The target was a polyhydroxyalkanoic acid system family protein from Bdellovibrionota.

Target sequence: MATYKRSIPIPGKTSAEIYDRISKAISKFQENDSGKFGKFDITTDAASKSVKLESSHVTADLQCMDGEVQLAGKLSFLASAFKSKIDSGINDWVAKAFQS

Starting nanobody, numbered sequentially along the chain: DVQLVESGGGLVQPGGSLRLSCAASGRTISNNVMGWFRQAPGKEREFVVAILNGVVARDAVSLEGRFTISRDNAKNTVYLQINSLRPEDTAVYYCASDNPGSWGLGVTPEAYDYWGQGTLVTVSS

Co-folded model of the target and the binder:
């Protein structure tokens, strides 16, 4: 497994606001995109403002904080070959989650 | 649009080798995820190997390293070299390509936007 980490700034928003937007974006990901990554088990925790995603190729933990989202994950060796696509996709996905 | 045409399939004896080709037209594929899948009779389409920017994704354990992908950007073509062929390798082999702006793991068929028609490989004595 290869380690994957991102710290994504979301200036001007509290952890609660960020969690609300991330939770909605996760629901859309489940509906529209999750099949492109295999089957995910997704667990949200409103108290800690975190989301956990698990599949055979990818695990990811998102922690919502004031002004940022921290993403920590692991990629299988198969999945790590597609890291540049994952990077770009995360950028676009976050942008959509906080547009408006 | 990208059009993908596989070739090189055929009848081969166990232990033999084949090189499959996937010629792309309509767009340069040098920056795309390119993948090979196969589908044996009565089975689901199975990931074989993929390449992105020179990085190869393969399941060496299940395929024992017998499948090698390569890309020739000058010919806008990807290849699949299959060595030490076995009867269980009998399948239709498909080439697939994504779009530059798409995302996903190239180990799943859903991550790909374009598919060839396939080329049949039959391994029998």
């Amino acid at each position: 497994m290869a380690t994957y980490k991102r710290s994504i700034p979301i200036p001007g928003k509290t952890s609660a606001e960020i969690y609300d937007r991330i939770s909605k974006a996760i629901s859309k990901f489940q509906e529209n995109d999750s099949g492109k990554f295999g089957k995910f088990d997704i667990t949200t925790d409103a108290a800690s403002k975190s989301v956990k995603l698990e599949s055979s190729h990818v695990t990811a933990d998102l922690q919502c904080m004031d002004g940022e989202v921290q993403l920590a994950g692991k990629l299988s060796f198969l999945a790590s070959a597609f890291k540049s696509k994952i990077d770009s996709g995360i950028n676009d996905w976050v942008a959509k989650a906080f547009q408006s | 649009d990208v059009q993908l045409v596989e070739s090189g399939g055929g009848l081969v004896q166990p232990g033999g080798s084949l090189r499959l080709s996937c010629a792309a037209s309509g767009r340069t594929i040098s920056n795309n995820v390119m993948g090979w899948f196969r589908q044996a009779p009565g089975k689901e389409r199975e990931f074989v190997v993929a390449i992105l920017n020179g990085v190869v994704a393969r399941d060496a354990v299940s395929l024992e390293g017998r499948f090698t992908i390569s890309r020739d950007n000058a010919k806008n073509t990807v290849y699949l070299q299959i060595n030490s062929l076995r009867p269980e390798d009998t399948a239709v082999y498909y080439c697939a390509s994504d779009n530059p702006g798409s995302w996903g793991l190239g180990v799943t068929p859903e991550a790909y936007d374009y598919w060839g028609q396939g080329t049949l490989v039959t391994v029998s004595s």

All structures and binding effects described here were predicted by computation, and none was measured in the laboratory.

The first variant carried S102L in CDR3 and was predicted to impair binding severely relative to the starting design. The backbone of S102 had formed a hydrogen bond to target K85, whereas the leucine variant could not be placed reliably on the target. Leucine retains that backbone, so the difficulty probably lay in its branched, nonpolar side chain. The starting design remained the running best.

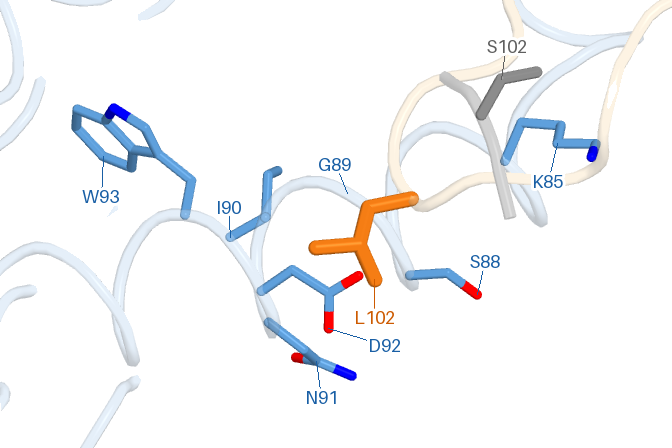
S102L, laid onto the earlier pose near target K85, S88 and G89, with the old side chain in gray, the new one in orange and target residues in blue. Dashes in these pictures mark polar contacts in a single prediction; only those that persist from model to model count as bonds in the text.

R58Y and D59H in CDR2, combined with D98E in CDR3, were computed to be strongly unfavorable. R58 and D59 had only grazed target L78, but D98 had formed a salt bridge with target K85. Glutamate preserves the charge while extending it by a methylene group, which may have disturbed that pairing. With no dependable pose and all three replacements made together, the cause remained open.

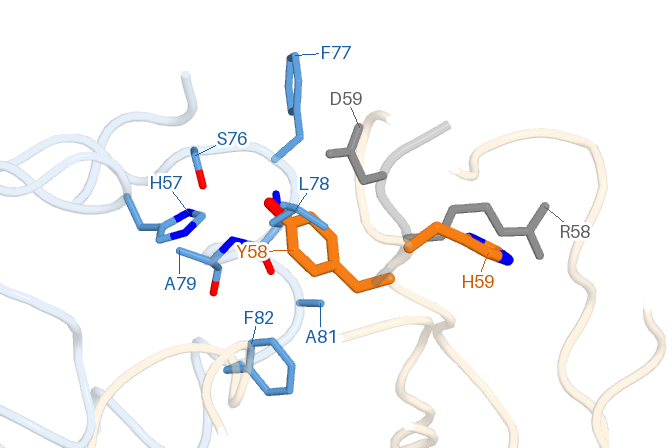
R58Y and D59H, laid onto the earlier pose near target H57, L78 and F82.

With A111E in CDR3, the nanobody was much less likely to bind, by the model. A111 had made only marginal contact with target K36. A glutamate might have been expected to pair with this lysine, but no convincing complex emerged, and the slight original contact does not explain so large a loss.

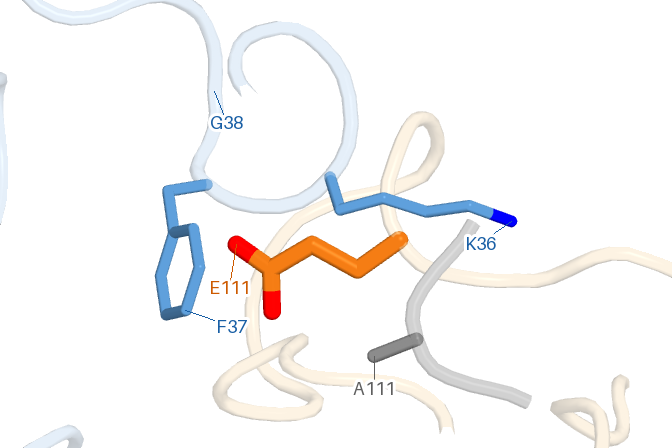
A111E beside target K36, F37 and G38.

W103N, also in CDR3, was predicted to improve binding. The tryptophan had packed against target F29, F37, G89, I90 and W93. Asparagine kept F37 and G89, gave up the others, and added packing on target S88 and a hydrogen bond to target D92. Elsewhere, binder N99 lost its backbone hydrogen bond to target K85. A small amide able to donate a hydrogen bond to the carboxylate apparently suited this part of the helix better than a large aromatic ring. This variant became the running best.

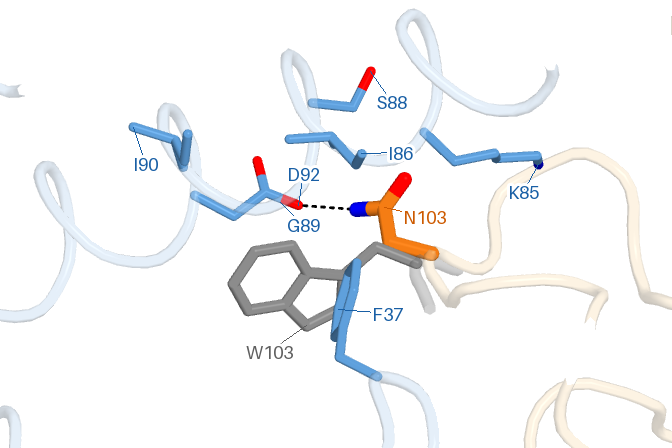
W103N among target F37, S88, G89 and D92.

The next replacement, A111L, was computed to be highly unfavorable. Alanine still lay at the fringe of target K36, and the leucine variant gave no trustworthy pose. Since an acidic and a hydrophobic residue had fared similarly, position 111 may have had little room for a larger side chain. Alanine was retained.

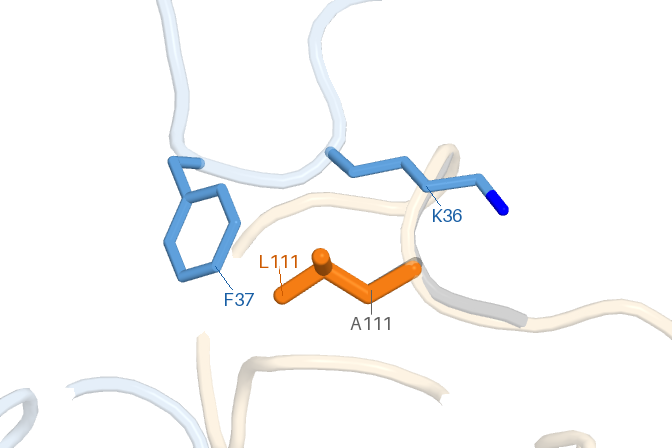
A111L, laid onto the earlier pose beside target K36 and F37.

A variant combining S102N, V107I and T108Y in CDR3 was more likely to bind than the running best, by the model. N102 preserved the backbone hydrogen bond to target K85 and added packing on target K36. I107 kept the valine's contacts with target H57 and L78 and extended to A79 and F82, as suits a slightly larger hydrophobic residue on a largely nonpolar patch. Y108 exchanged the threonine's hydrogen bonds to the backbone of target G35 and K36 for packing along K36, F37 and G38.

Binder E110 also gained packing on target K36, while binder N103 and L105 lost theirs on target F37 and A79, respectively. The benefit could not be apportioned among the replacements, and all three were carried forward.

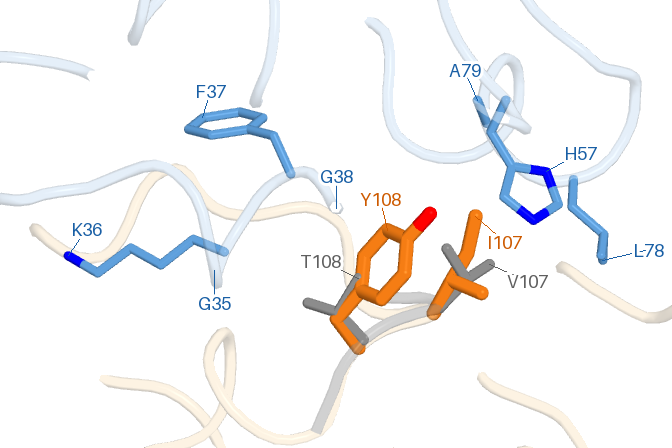
T108Y and V107I near target K36, F37, G38, H57 and L78.

L52I and V56W in CDR2, together with N103D, were predicted to impair binding greatly. L52 had packed on target F82, V56 had brushed target A81, and N103 had rested on target S88 and G89 while hydrogen bonding to D92. No reliable pose was found for the variant. Aspartate would replace a hydrogen bond donor with a negative charge next to the acidic D92, a plausible source of repulsion, although the altered branching at 52 or the bulk at 56 could also have contributed.

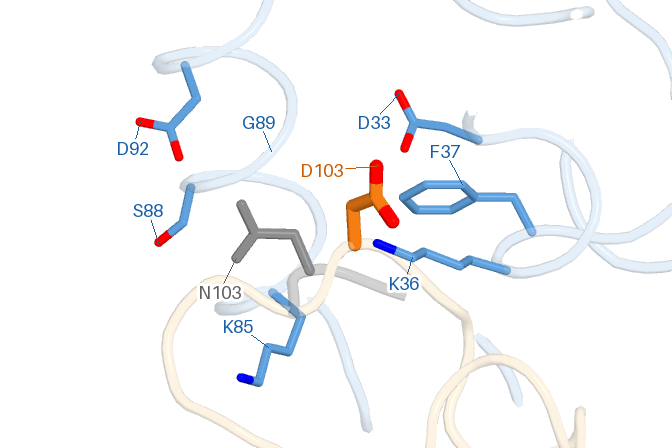
N103D, laid onto the earlier pose near target S88, G89 and D92.

G104L left the nanobody far less likely to bind, by the model. This CDR3 glycine had lain in light contact with target K36, F37 and K85, and the position of the leucine variant on the target was uncertain. Glycine fits narrow spaces and permits backbone angles that are costly for other residues, and the loop may have depended on either property.

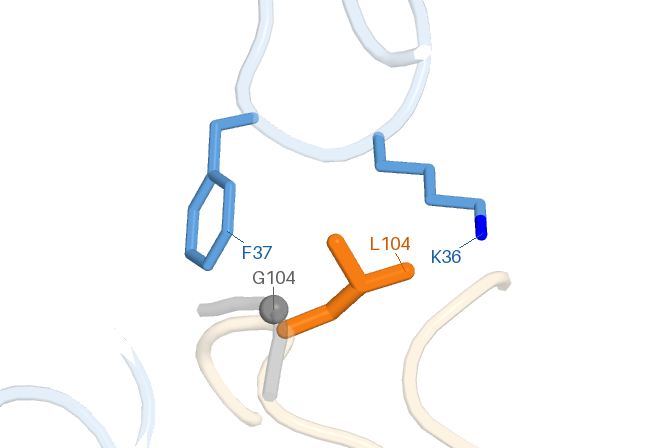
G104L beside target K36 and F37.

Y108S was computed to be markedly unfavorable. Serine formed a hydrogen bond to the backbone of target G35 but lost the tyrosine's packing on K36, F37 and G38. Binder I107 also lost its packing on target F82, and binder D59 on target L78. The broad ring therefore seemed more valuable on this glycine-rich target loop than a small hydroxyl side chain, and it may have helped to seat other parts of the nanobody. Y108 was kept.

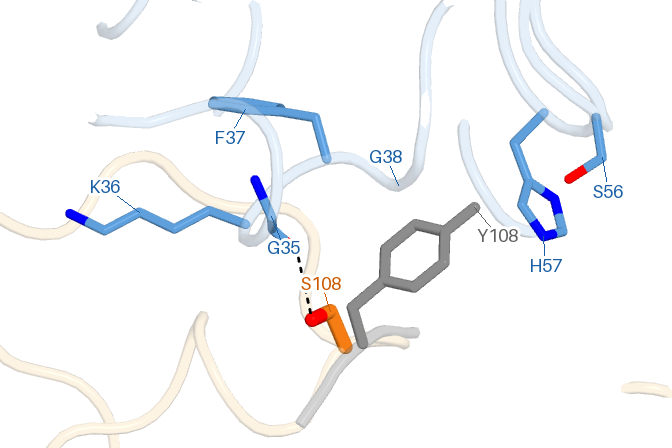
Y108S beside target G35, K36, F37 and G38.

The CDR3 combination of P100S, N103L and L105I was predicted to weaken binding substantially. P100 had been at the edge of target K85, N103 had bonded to target D92, and L105 had packed on target F37 and I86 while sharing a backbone-to-backbone hydrogen bond with K36. The model could not settle on a pose for the variant. Serine would loosen the loop, leucine cannot reproduce the amide's hydrogen bond, and isoleucine branches closer to the backbone, so any of them might have been responsible.

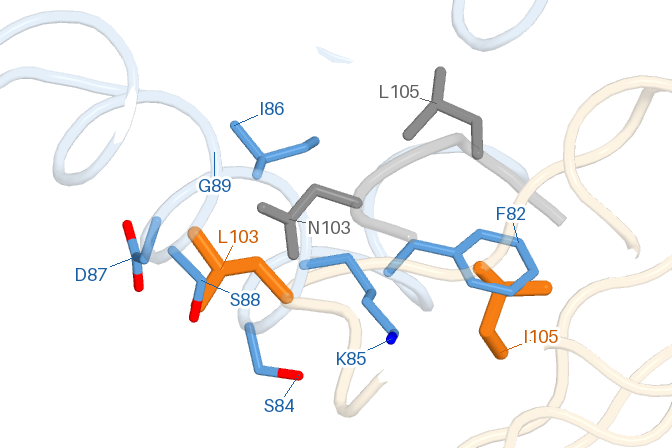
N103L and L105I, laid onto the earlier pose near target F82, I86, S88 and G89.

On its own, P100Y was also computed to be very unfavorable. Proline had touched target K85 only lightly, and tyrosine made no persistent contact with the target. So small a change in contacts does not account for the outcome. The proline ring may instead have mattered by restraining the conformation of CDR3.

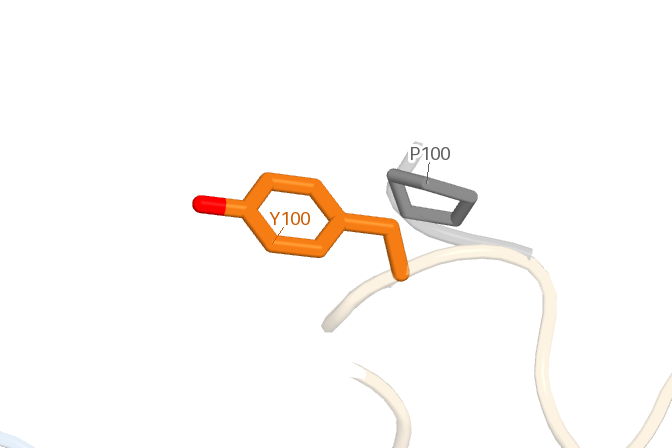
P100Y, with the old binder laid onto the new pose and no target residue close enough to be drawn.

A variant bearing N102G, G106N and Y108R was much less likely to bind, by the model. N102 had packed on target K36 and bonded through its backbone to K85, G106 had skimmed target F82, and Y108 had covered target K36, F37 and G38. No credible pose remained. The replacements removed a contacting side chain, added bulk where there had been none, and introduced a positive charge near a lysine, but their effects could not be separated.

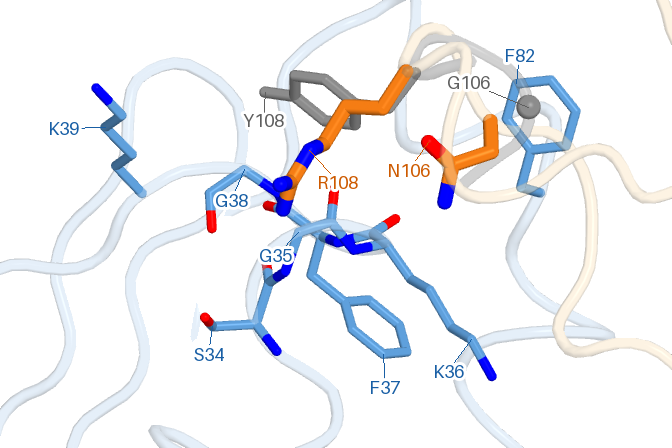
Y108R and G106N, laid onto the earlier pose near target K36, F37, G38 and F82.

L105N was predicted to impair binding sharply. The leucine had packed against target F37 and I86, with its backbone hydrogen bonded to that of K36, and the asparagine variant yielded no well-defined complex. Asparagine is similar in shape but polar, which suggests that this site required a hydrophobic side chain.

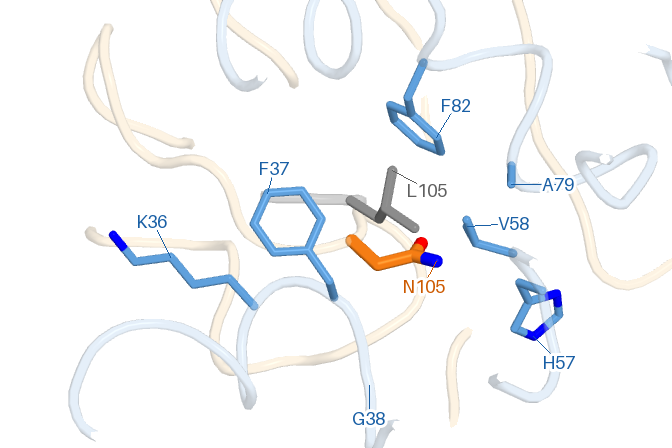
L105N, laid onto the earlier pose near target K36, F37, V58 and F82.

L105D, at the same position, was computed to be strongly unfavorable as well. Here too, the leucine's contacts gave way to an uncertain pose. Burying a carboxylate against target F37 and I86 would carry a high cost in lost hydration, consistent with the inference from asparagine. L105 stayed in the running best.

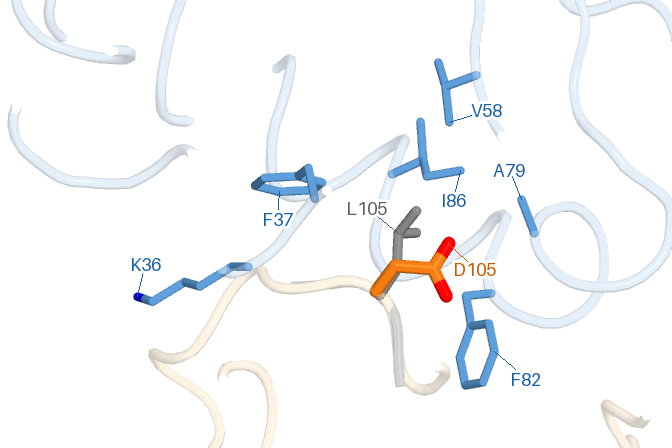
L105D, laid onto the earlier pose near target F37, F82 and I86.

Introducing D98H made the nanobody far less likely to bind, by the model. Histidine is mostly uncharged at neutral pH and could not be expected to maintain the aspartate's salt bridge with target K85, and the variant was not placed with any certainty. Considered alongside the earlier variant containing D98E, this pointed tentatively to a need for both the charge and the short reach of aspartate.

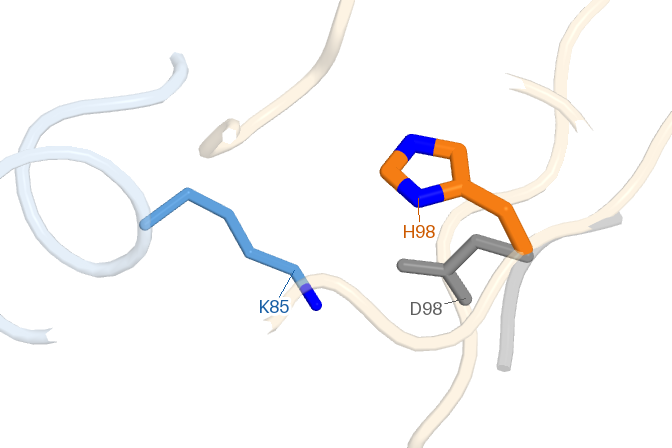
D98H, laid onto the earlier pose beside target K85.

A57V in CDR2, accompanied by P100S and N103I, was predicted to impair binding heavily. The nanobody shifted on the target. Position 57 left its packing on target F82 and merely grazed K36, while S100 had no lasting contact. I103 lost the asparagine's interactions with target S88, G89 and D92 and lay loosely against F82, K85 and I86. Binder A50, V55 and D59 also lost their packing on target F82, A81 and L78, respectively. Valine may have crowded F82, but the CDR3 replacements could equally have caused the displacement.

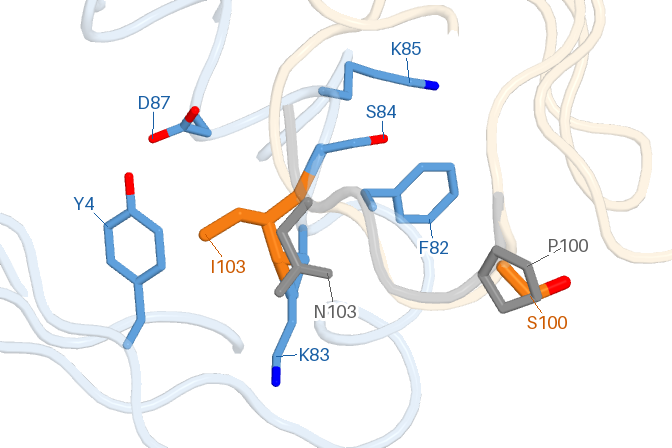
N103I and P100S near target F82, S84 and K85, with the old binder laid onto the new pose.

The replacement N102Q was computed to be favorable. Glutamine retained the backbone hydrogen bond to target K85 and formed a hydrogen bond to target K36, on which asparagine had only packed. Its extra methylene probably brought the amide within reach, and this polar role fitted the poor result with leucine. Binder L52, N103 and L105 gained packing on target K85, F37 and F82, respectively, while binder E110 lost its packing on K36. The variant became the running best.

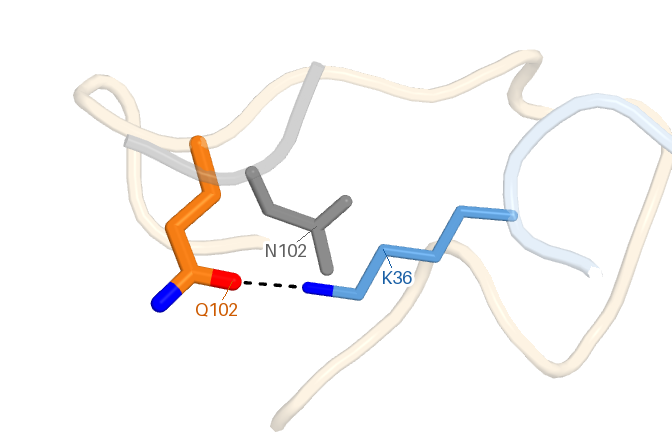
N102Q beside target K36.

V55E and V56P in CDR2, made together with A111G, were predicted to impair binding. V55 had packed on target A81, whereas glutamate made no stable contact. P56 and G111 remained, like their predecessors, on the margins of target A81 and K36, respectively. A new salt bridge between binder D113 and target K36 was not enough to compensate. The loss of nonpolar packing at 55 was a plausible cause, though changes in backbone flexibility at the other positions could not be excluded. None of these replacements was retained.

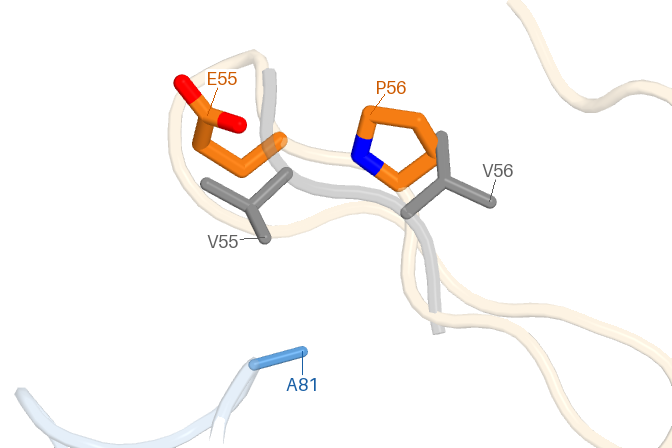
V55E and V56P beside target A81.

The best design overall was thus the N102Q variant, which differed from the starting nanobody by S102Q, W103N, V107I and T108Y. It was much more likely to bind than the starting design, by the model, and its interface was predicted with confidence.

Final sequence: DVQLVESGGGLVQPGGSLRLSCAASGRTISNNVMGWFRQAPGKEREFVVAILNGVVARDAVSLEGRFTISRDNAKNTVYLQINSLRPEDTAVYYCASDNPGQNGLGIYPEAYDYWGQGTLVTVSS

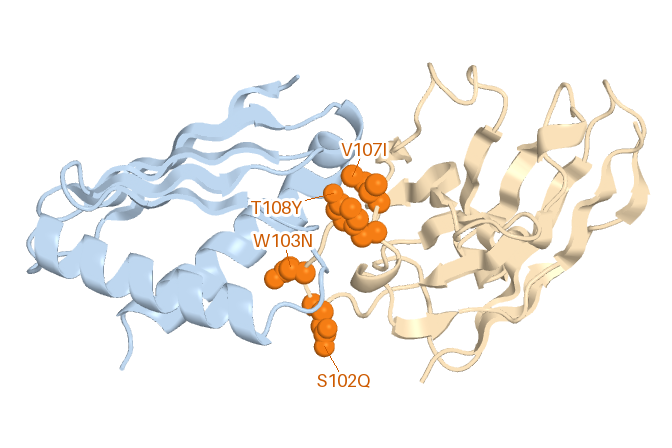
The whole final complex, with the target in pale blue, the binder in pale orange and the side chains that differ from the start as orange spheres.

For this target, the predictions favored a hydrophobic center bordered by well-placed polar groups. Target F82 was surrounded by binder V33, A50, L52, A57, L105 and I107, with binder F47 on target L78 and binder V55 on target A81. Leucine was preferred at 105, against target F37, F82 and I86, and the best design paired isoleucine at 107 with a tyrosine at 108 lying over target F37 and G38. At the border, the model favored aspartate at 98 for the salt bridge to target K85, glutamine at 102 for the hydrogen bond to target K36, and asparagine at 103 for the hydrogen bond to target D92. Backbone hydrogen bonds from binder P100 and Q102 to target K85, and from binder L105 to target K36, accompanied these side chains.

The predictions argued against polar residues at 105, leucine at 102, serine at 108 and loss of the negative charge at 98. Acidic or aliphatic residues at 103 were also disfavored, although they were tested only in combinations. Finally, the model favored keeping P100, G104 and A111, where larger side chains were poorly tolerated even though the original residues made little contact with the target.